# Reshaping a nanobody against a Sulfurimonas cyclic nucleotide-binding domain

The starting design was a 120-residue nanobody that sat with its CDR3 loop along a strand and adjoining loop of the target, flanked by CDR1 and CDR2. The target sequence came from a cyclic nucleotide-binding domain-containing protein of Sulfurimonas. All structures and effects on binding described here were computed, and none was measured.

Target: MDMSVFEFYDKLEQPAKDFLKMRLHPVEAPADTLLFNQGDVCDSVLFLTSGEIKLTKQTEDNQEELLYTLQAGKQCIVNTASTLSQTPAIATATSTTDITGYILDMYSLQDLTKRSEPYMNYIFSIYTLDCKN

Starting design: EVQLVESGGGLVQPGGSLRLSCAASGFLFSLYKMAWFRQAPGKEREFVAESRSSGNPNYGASVVGRFTMSRDDSKNTVYLQMNSLRAEDTAVYYCAAATAFGRISQASYWGQGTLVTVSS

This is the structural model for those sequences.
């Protein structure tokens, strides 16, 4: 397990790192793989460790609008917000390269946010930065 | 194109066993949650079992202890081993798929179903 691309990971206490080792599930996918659809209510989150993902939404005239691209080392705000609030994802996520990463289920994510101040600070930081977009 | 094709349904006596299969294509199987649902005549669709690519399957209360779900990612196939069958297990059994991130209750893909009849 290699989470070193995430800046928050080195700030975690050892129990939080051990918890993640127990709960993270590795994932990989080739380019052009659908990861979740606009309208899905997510129950797990992706930690992208390599590759790139595009976030798109369907416009009223059935065109696809790019909202942003996700680089390795960040959690997707669309996926994470949908998981934490249990609301529909506002965009579709599709890999644009081969990707690797880890999946964390909703209950483990909730437990991590309750027990790890460094992780909670990270979550607030991704919401704050994405508000400028 | 995404396809889920169930097979293995049929007529079986109470107390008997059947094994259902669902062959999947058109998506990266290891990324998807797979599930079985069933719908008896005149009833709402009922959750039976679900499985991620890792971890233990989850079961509906009415089938726990009698049904076992498994998956073979190398064959893009899920199975439902149904033991100790009862008349109330009579239903059309559906295979469903959702991405690893979405709730299975909102599965995007569904098979056409395979009929299981438990009758003496």
């Amino acid at each position: 397990m290699d989470m070193s691309v995430f800046e928050f990971y080195d700030k975690l206490e050892q129990p939080a790192k051990d918890f993640l080792k127990m709960r993270l599930h590795p994932v990989e996918a080739p380019a052009d793989t659908l990861l979740f659809n606009q309208g899905d209510v997510c129950d797990s989150v992706l930690f992208l460790t390599s590759g790139e993902i595009k976030l798109t939404k369907q416009t009223e005239d059935n065109q696809e609008e790019l909202l942003y691209t996700l680089q390795a080392g960040k959690q997707c705000i669309v996926n994470t917000a949908s998981t934490l609030s249990q609301t529909p994802a506002i965009a579709t996520a599709t890999s644009t390269t081969d990707i690797t990463g880890y999946i964390l289920d909703m209950y483990s994510l909730q437990d991590l946010t309750k027990r790890s101040e460094p992780y909670m600070n990270y979550i607030f930081s991704i919401y704050t930065l994405d508000c400028k977009n | 194109e995404v396809q889920l094709v169930e097979s293995g349904g049929g007529l079986v006596q109470p107390g008997g066993s059947l094994r259902l299969s669902c062959a999947a294509s058109g998506f990266l199987f290891s990324l998807y949650k797979m599930a079985w649902f069933r719908q008896a005549p005149g009833k709402e669709r009922e959750f039976v079992a679900e499985s991620r690519s890792s971890g233990n399957p989850n079961y509906g209360a009415s089938v726990v202890g009698r049904f076992t779900m498994s998956r073979d990612d190398s064959k893009n196939t899920v199975y439902l081993q149904m033991n100790s069958l009862r008349a109330e297990d009579t239903a059309v059994y559906y295979c469903a798929a959702a991405t690893a991130f979405g709730r299975i209750s909102q599965a995007s893909y569904w098979g056409q179903g395979t009929l299981v009849t438990v009758s003496s």

Residues are numbered sequentially along each chain, without an antibody numbering scheme. In CDR3, F101 lay against a largely hydrophobic target patch, while T99, A100, F101, R103 and Q106 formed hydrogen bonds along the target stretch from L35 to S44. Binder K33 and R52 formed salt bridges with target D43, binder S54 hydrogen-bonded to target H25, and binder L28 rested on target A29. This design served as the first lead.

## 1. K33R + G102S

K33 in CDR1 paired with target D43, and G102 in CDR3 only grazed target V41, C42 and D43. Predicted affinity after K33R + G102S was essentially unchanged, and neither replacement was kept. Arginine preserved the salt bridge and serine hydrogen-bonded to target D40, but binder A100 lost its backbone bond to target S44, perhaps cancelling any gain.

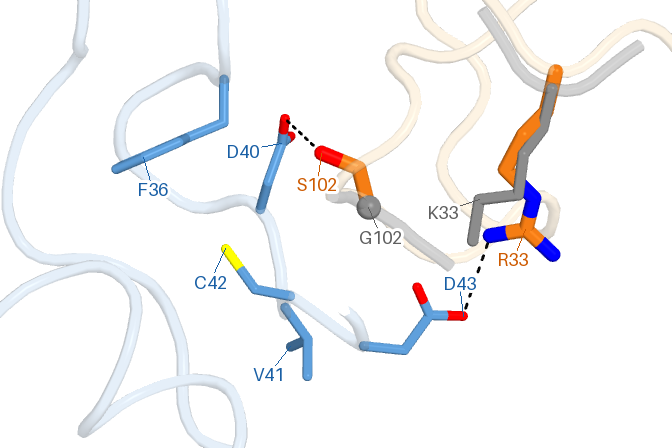
K33R + G102S near target D40 and D43, with old side chains gray, new ones orange and target residues blue. Throughout, dashed lines are the polar contacts of just the one model drawn; the description keeps to bonds found in a majority of the models.

## 2. G102N + I104V

G102 offered the target no side chain, and I104, also in CDR3, had no stable contact. In terms of predicted binding, G102N + I104V improved on the starting design and became the current lead.

N102 lay against target D40 and hydrogen-bonded to it, while V104 remained uninvolved. Binder R52 left target D43 for H25, and the backbone bonds from A100 to target S44 and R103 to target V41 disappeared. Filling the space beside D40 may have helped, although serine had reached it without a net gain and an indirect effect of V104 remained possible.

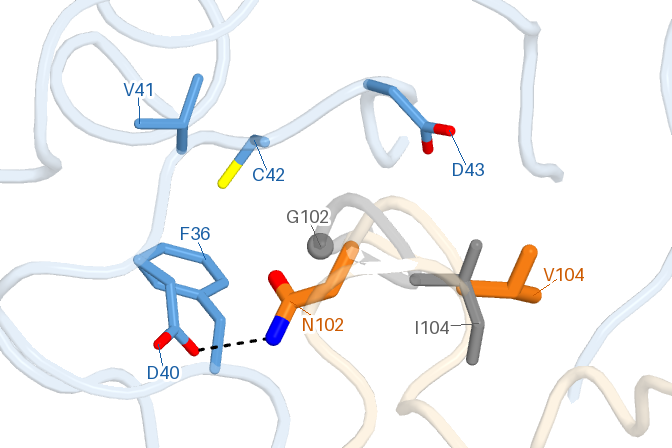
G102N + I104V near target F36, D40 and D43.

## 3. R52L + N102H

R52 in CDR2 now rested on target H25 and hydrogen-bonded to target S44, while N102 engaged target D40. Together, R52L + N102H were predicted to hurt binding severely and were discarded.

H102 retained the D40 contacts. L52 touched target H25 and I103 but could not hydrogen-bond to S44, and binder S54 and T99 lost their hydrogen bonds too. Removing the long, polar arginine seemed the likelier cause.

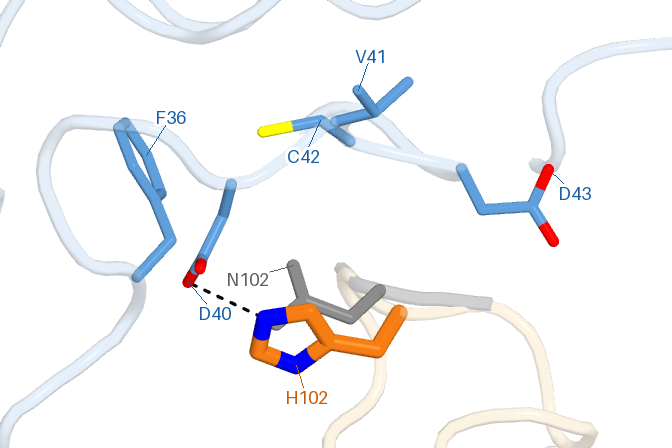
N102H beside target F36, D40 and V41.

## 4. T99D + F101L

T99 hydrogen-bonded to the backbone of target L35, and F101 covered target L35, F36, S44, V45, L46 and I103. In the current lead, T99D + F101L appeared unfavorable to modelled binding and was dropped.

Leucine kept most of the ring's contacts, though both it and binder L31 lost touch with target L35. D99 gave up the hydrogen bond and brought a negative charge near target D40, a plausible double penalty.

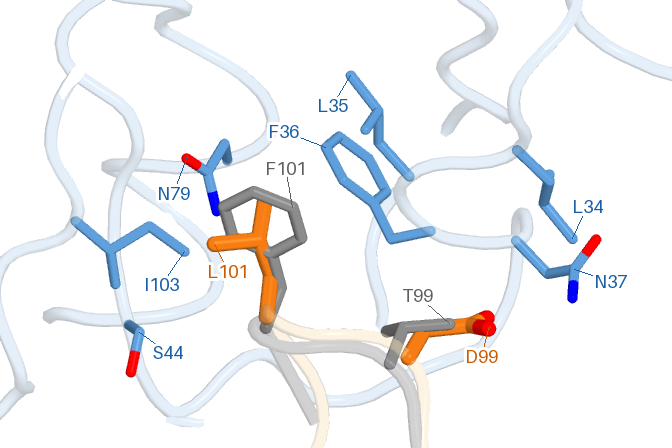
T99D + F101L among target L35, F36, S44 and I103.

## 5. K33R + A100L

K33 held its salt bridge to target D43, while A100 in CDR3 brushed target D43, S44 and I103. With K33R + A100L in place, the binder was predicted to underperform the current lead, which stood.

The salt bridge survived, and L100 made only glancing contacts. Binder L31 moved from target L35 to A29 and T33, while binder L28 lost target A29 and R52 shifted from target H25 to I103. The added bulk may have displaced these neighbors.

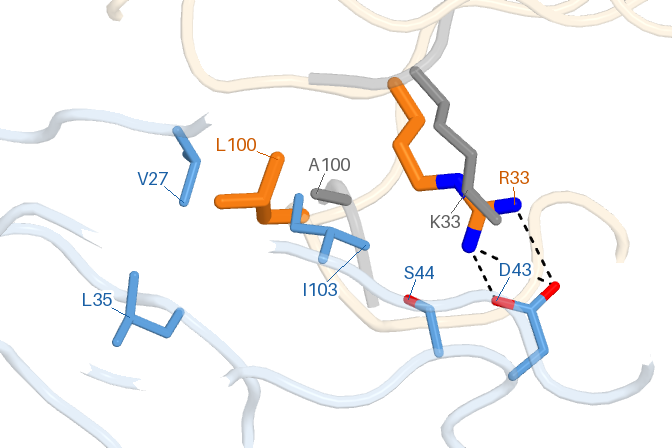
K33R + A100L near target V27, L35, D43 and S44.

## 6. F101H + R103A

F101 filled the hydrophobic patch and paired its backbone with target D43, while R103 lay on D43 and hydrogen-bonded to target Q86. Computed affinity after F101H + R103A fell sharply, and the pair was rejected.

The nanobody adopted a different pose, with H101 skimming target D43, Q86 and M106 and A103 making no lasting contact. A more polar ring and a truncated arginine probably left too little to anchor CDR3.

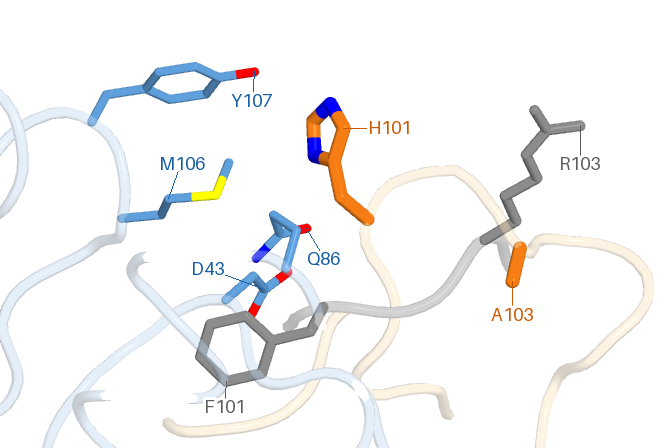
F101H + R103A near target D43, Q86 and M106, with the old binder laid onto the new pose.

## 7. L28F + S54R

L28 in CDR1 rested on target A29, and S54 in CDR2 hydrogen-bonded to target H25. For predicted binding, L28F + S54R was neither a clear gain nor a loss, so the lead stayed. F28 extended onto target P30, and R54 traded the hydrogen bond for contact with target P26, suggesting tolerance at both positions.

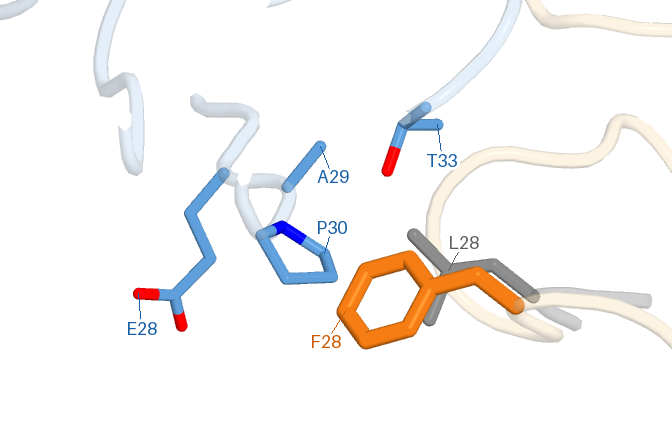
L28F beside target A29 and P30.

## 8. F101D + N102R

F101 occupied the target's hydrophobic patch, and N102 bonded to target D40. The combination F101D + N102R greatly weakened predicted binding and was abandoned. No reliable pose emerged, so new contacts could not be assigned. Aspartate would presumably be costly to bury on a nonpolar surface beside acidic target D43, although the arginine may also have contributed.

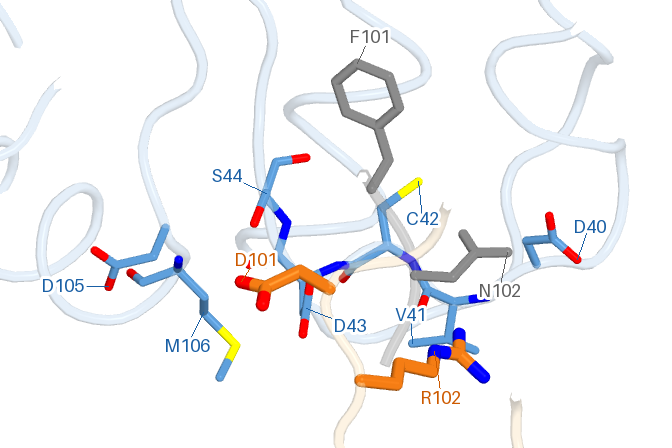
F101D + N102R near target D40, D43 and S44, with the variant laid onto the earlier design's pose.

## 9. F101V + N102V

The same residues, F101 on the hydrophobic patch and N102 at target D40, were replaced again. F101V + N102V appeared favorable to predicted binding, and this variant became the current lead.

V101 touched only target F36 and S44, but its backbone now bonded to both D43 and S44. V102 lay against target F36 and D40. Binder R103 regained its backbone bond to target V41 while releasing Q86, A100 settled on target I103, and binder E50 came near like-charged target D43. Valine favors extended backbones, so the pair may have improved main-chain pairing while still covering F36.

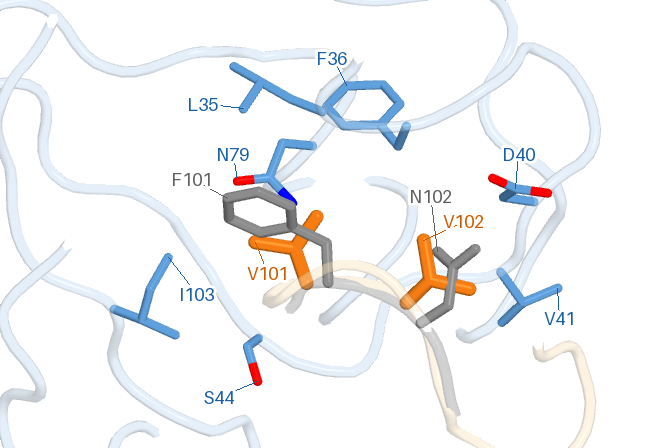
F101V + N102V against target F36, D40 and S44.

## 10. S54A + R103W

S54 bonded to target H25, while R103 lay across target V41 and D43, backbone-bonded to V41. With S54A + R103W, the binder roughly matched the current lead in predicted binding and did not replace it.

A54 scarcely reached H25. W103 lost the backbone bond but spread onto target Q86 and M106, hydrogen-bonding to Q86. The broader contact may have offset the lost bonds.

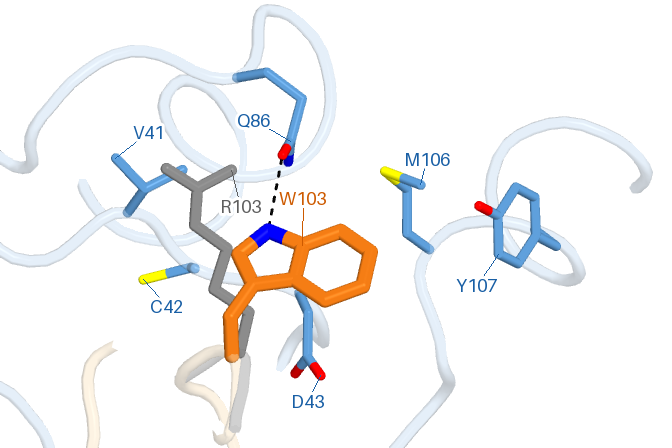
R103W beside target V41, D43, Q86 and M106.

## 11. A100W + Q106Y

A100 touched target I103, and Q106 in CDR3 rested on target V41 and hydrogen-bonded to its backbone. Expected affinity after A100W + Q106Y stayed about level, and neither was retained.

W100 additionally covered target V27, E28, A29 and L35, but binder L28, L31 and R52 each lost a previous contact. Y106 stayed on V41 without the hydrogen bond. The new packing apparently only compensated for these losses.

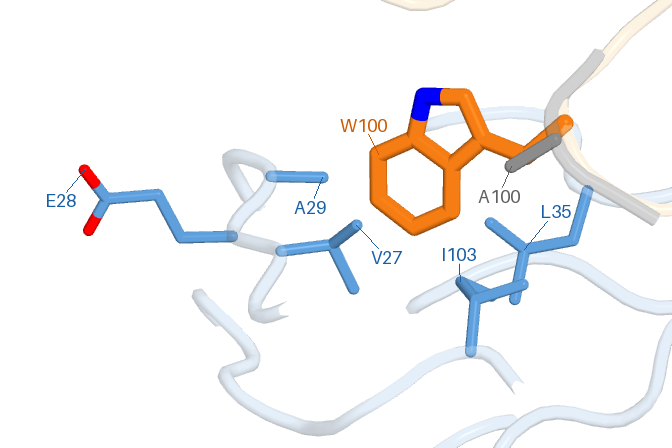
A100W among target V27, A29, L35 and I103.

## 12. L28F + S54M

L28 still contacted target A29, and S54 target H25. In modelled binding, L28F + S54M was neither a step forward nor back, leaving the lead intact. F28 spanned target E28, A29 and P30, while M54 moved to target P26. As in round 7, extra bulk on these flanks seemed to add little.

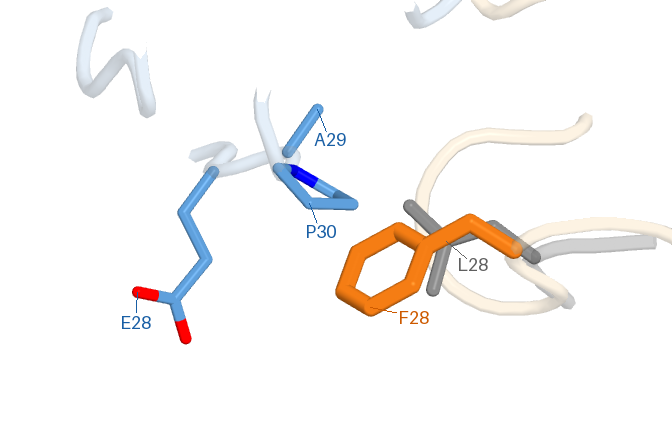
L28F beside target E28, A29 and P30.

## 13. K33N + V101I

K33 paired with target D43, and V101 sat on target F36 and S44. K33N + V101I was predicted to damage binding heavily and was set aside.

N33 had no stable contact, although binder R52 took over a salt bridge to D43, leaving target H25. I101 kept both backbone bonds and touched target F36, C42 and I103. Losing the lysine was a plausible cause, but crowding by isoleucine could not be excluded.

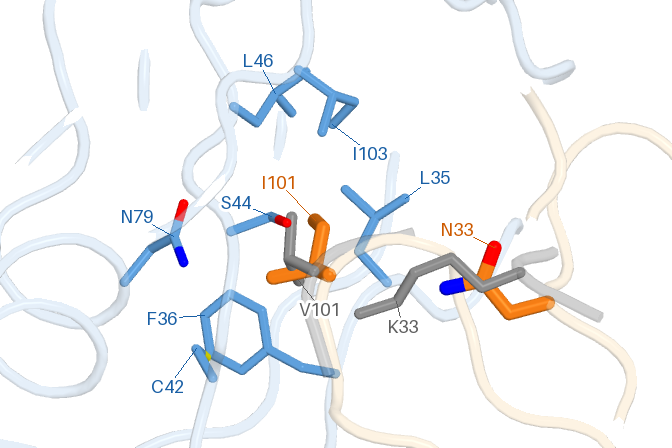
K33N + V101I near target F36, C42, S44 and I103.

## 14. L31P + K33A

In CDR1, L31 lay on target L35 and K33 formed the salt bridge to target D43. L31P + K33A appeared strongly unfavorable to computed binding and was not adopted.

P31 touched target A29 instead, and A33 made no persistent contact. New hydrogen bonds from binder R103 to target Q86 and binder S108 to target N37 evidently did not compensate. The result again implicated the charge at position 33, though proline may also have distorted the loop.

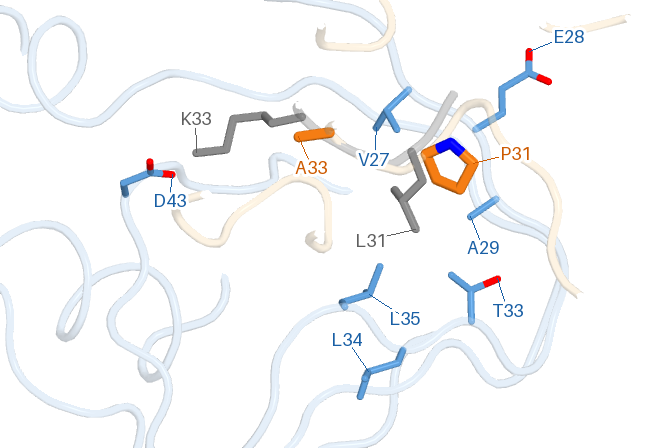
L31P + K33A near target A29, L35 and D43.

## 15. S54D + R103K

S54 bonded to target H25, and R103 engaged target V41 and D43. Carrying S54D + R103K, the binder was predicted to perform about like the current lead, which remained.

D54 only brushed target R23. K103 preserved arginine's contacts and added a hydrogen bond to target Q86, while binder Q106 lost its bond to target V41. Lysine seemed an adequate substitute, and the H25 bond dispensable.

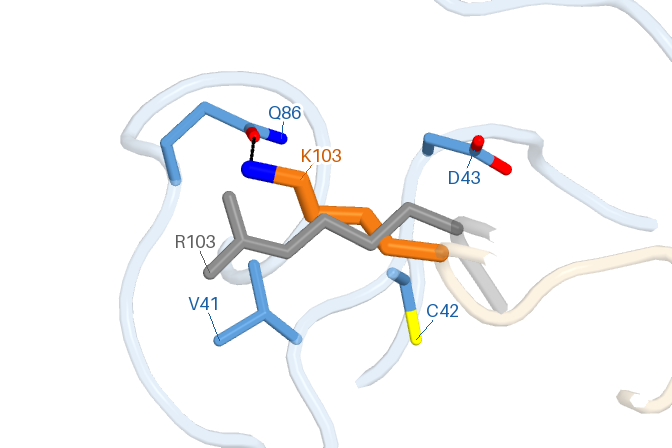
R103K beside target V41, D43 and Q86.

## 16. R52L + V101S

R52 touched target H25 and I103 and hydrogen-bonded to S44, while V101 contacted target F36 and S44. Predicted affinity after R52L + V101S dropped steeply, and both were discarded.

L52 retained only H25. S101 kept its backbone bonds but no longer reached F36, suggesting that main-chain pairing alone was insufficient. R52L had also featured in round 3, so either replacement could have been responsible.

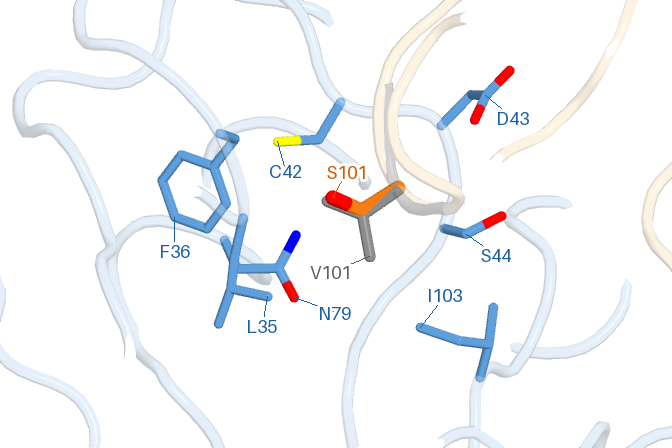
V101S near target F36, D43 and S44.

## 17. L31H + R103L

L31 rested on target L35, and R103 on target V41 and D43. For computed binding, L31H + R103L was a large step backward, and the lead was retained.

L103 reproduced arginine's contacts without its charge. H31 hydrogen-bonded to the backbone of target E28 and touched A29, while binder R52 and S54 both lost target H25. Since uncharged tryptophan had been tolerated at position 103, histidine was the likelier culprit, though it was not tested alone.

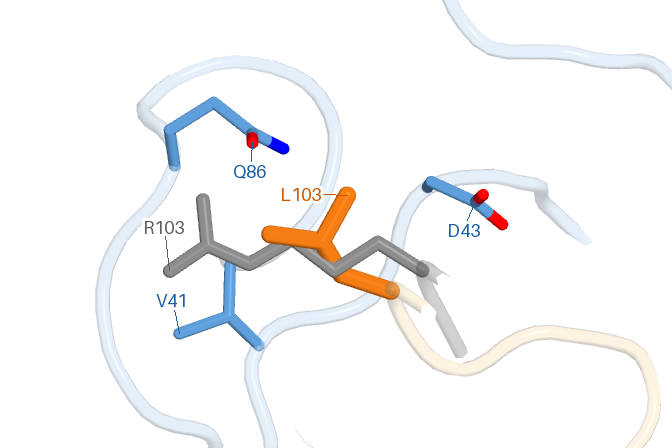
R103L beside target V41, D43 and Q86.

## 18. A100L + Q106D

A100 touched target I103, and Q106 lay on target V41, bonded to its backbone. A100L + Q106D was predicted to help binding and became the current lead.

L100 only grazed target V27, D43 and S44. D106 kept the V41 hydrogen bond despite approaching like-charged target D40. Binder L28 shifted to target P30 and L31 to target A29, while R52 left target H25. These contacts did not explain the gain, and A100L had been part of an unfavorable pair in round 5.

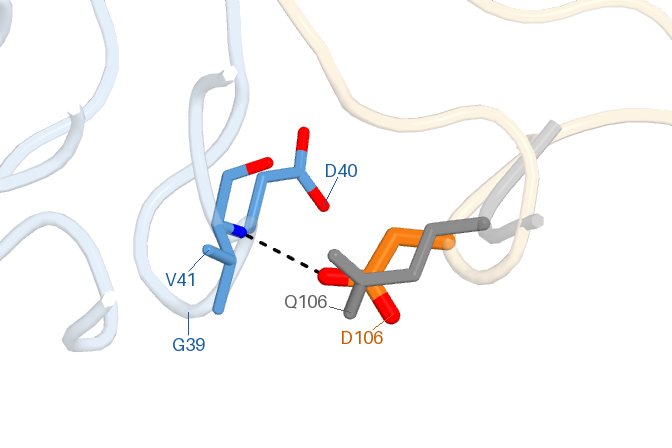
Q106D beside target G39, D40 and V41.

## The final design and what the target favors

The best design came from round 18 and carried A100L + F101V + G102V + I104V + Q106D. Its interface was modelled with confidence, and its predicted binding was far better than at the start.

Final design: EVQLVESGGGLVQPGGSLRLSCAASGFLFSLYKMAWFRQAPGKEREFVAESRSSGNPNYGASVVGRFTMSRDDSKNTVYLQMNSLRAEDTAVYYCAAATLVVRVSDASYWGQGTLVTVSS

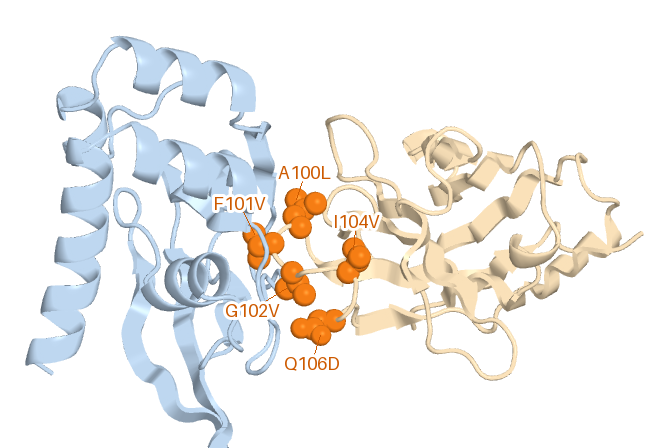
The final complex, with the target pale blue, the binder pale orange and side chains differing from the start as orange spheres.

Because replacements came in pairs, preferences at single positions remain inferences. The predictions favored a CDR3 that pairs its backbone with target V41, D43 and S44, with compact hydrophobic side chains at binder positions 101 and 102 covering target F36. Around this core, they favored threonine at 99 bonding to target L35, a positive residue at 33 facing target D43, arginine at 52 and leucine at 31. Position 103 accepted arginine, lysine or tryptophan across target V41 and D43. Leucine at 100 with aspartate at 106 was favored for unclear reasons, whereas changes at 28 and 54 made little difference.

The combinations to avoid, according to the predictions, were those that put a polar or charged side chain at 101, removed the charge at 33, placed leucine at 52, introduced proline or histidine at 31, or set aspartate at 99 near target D40.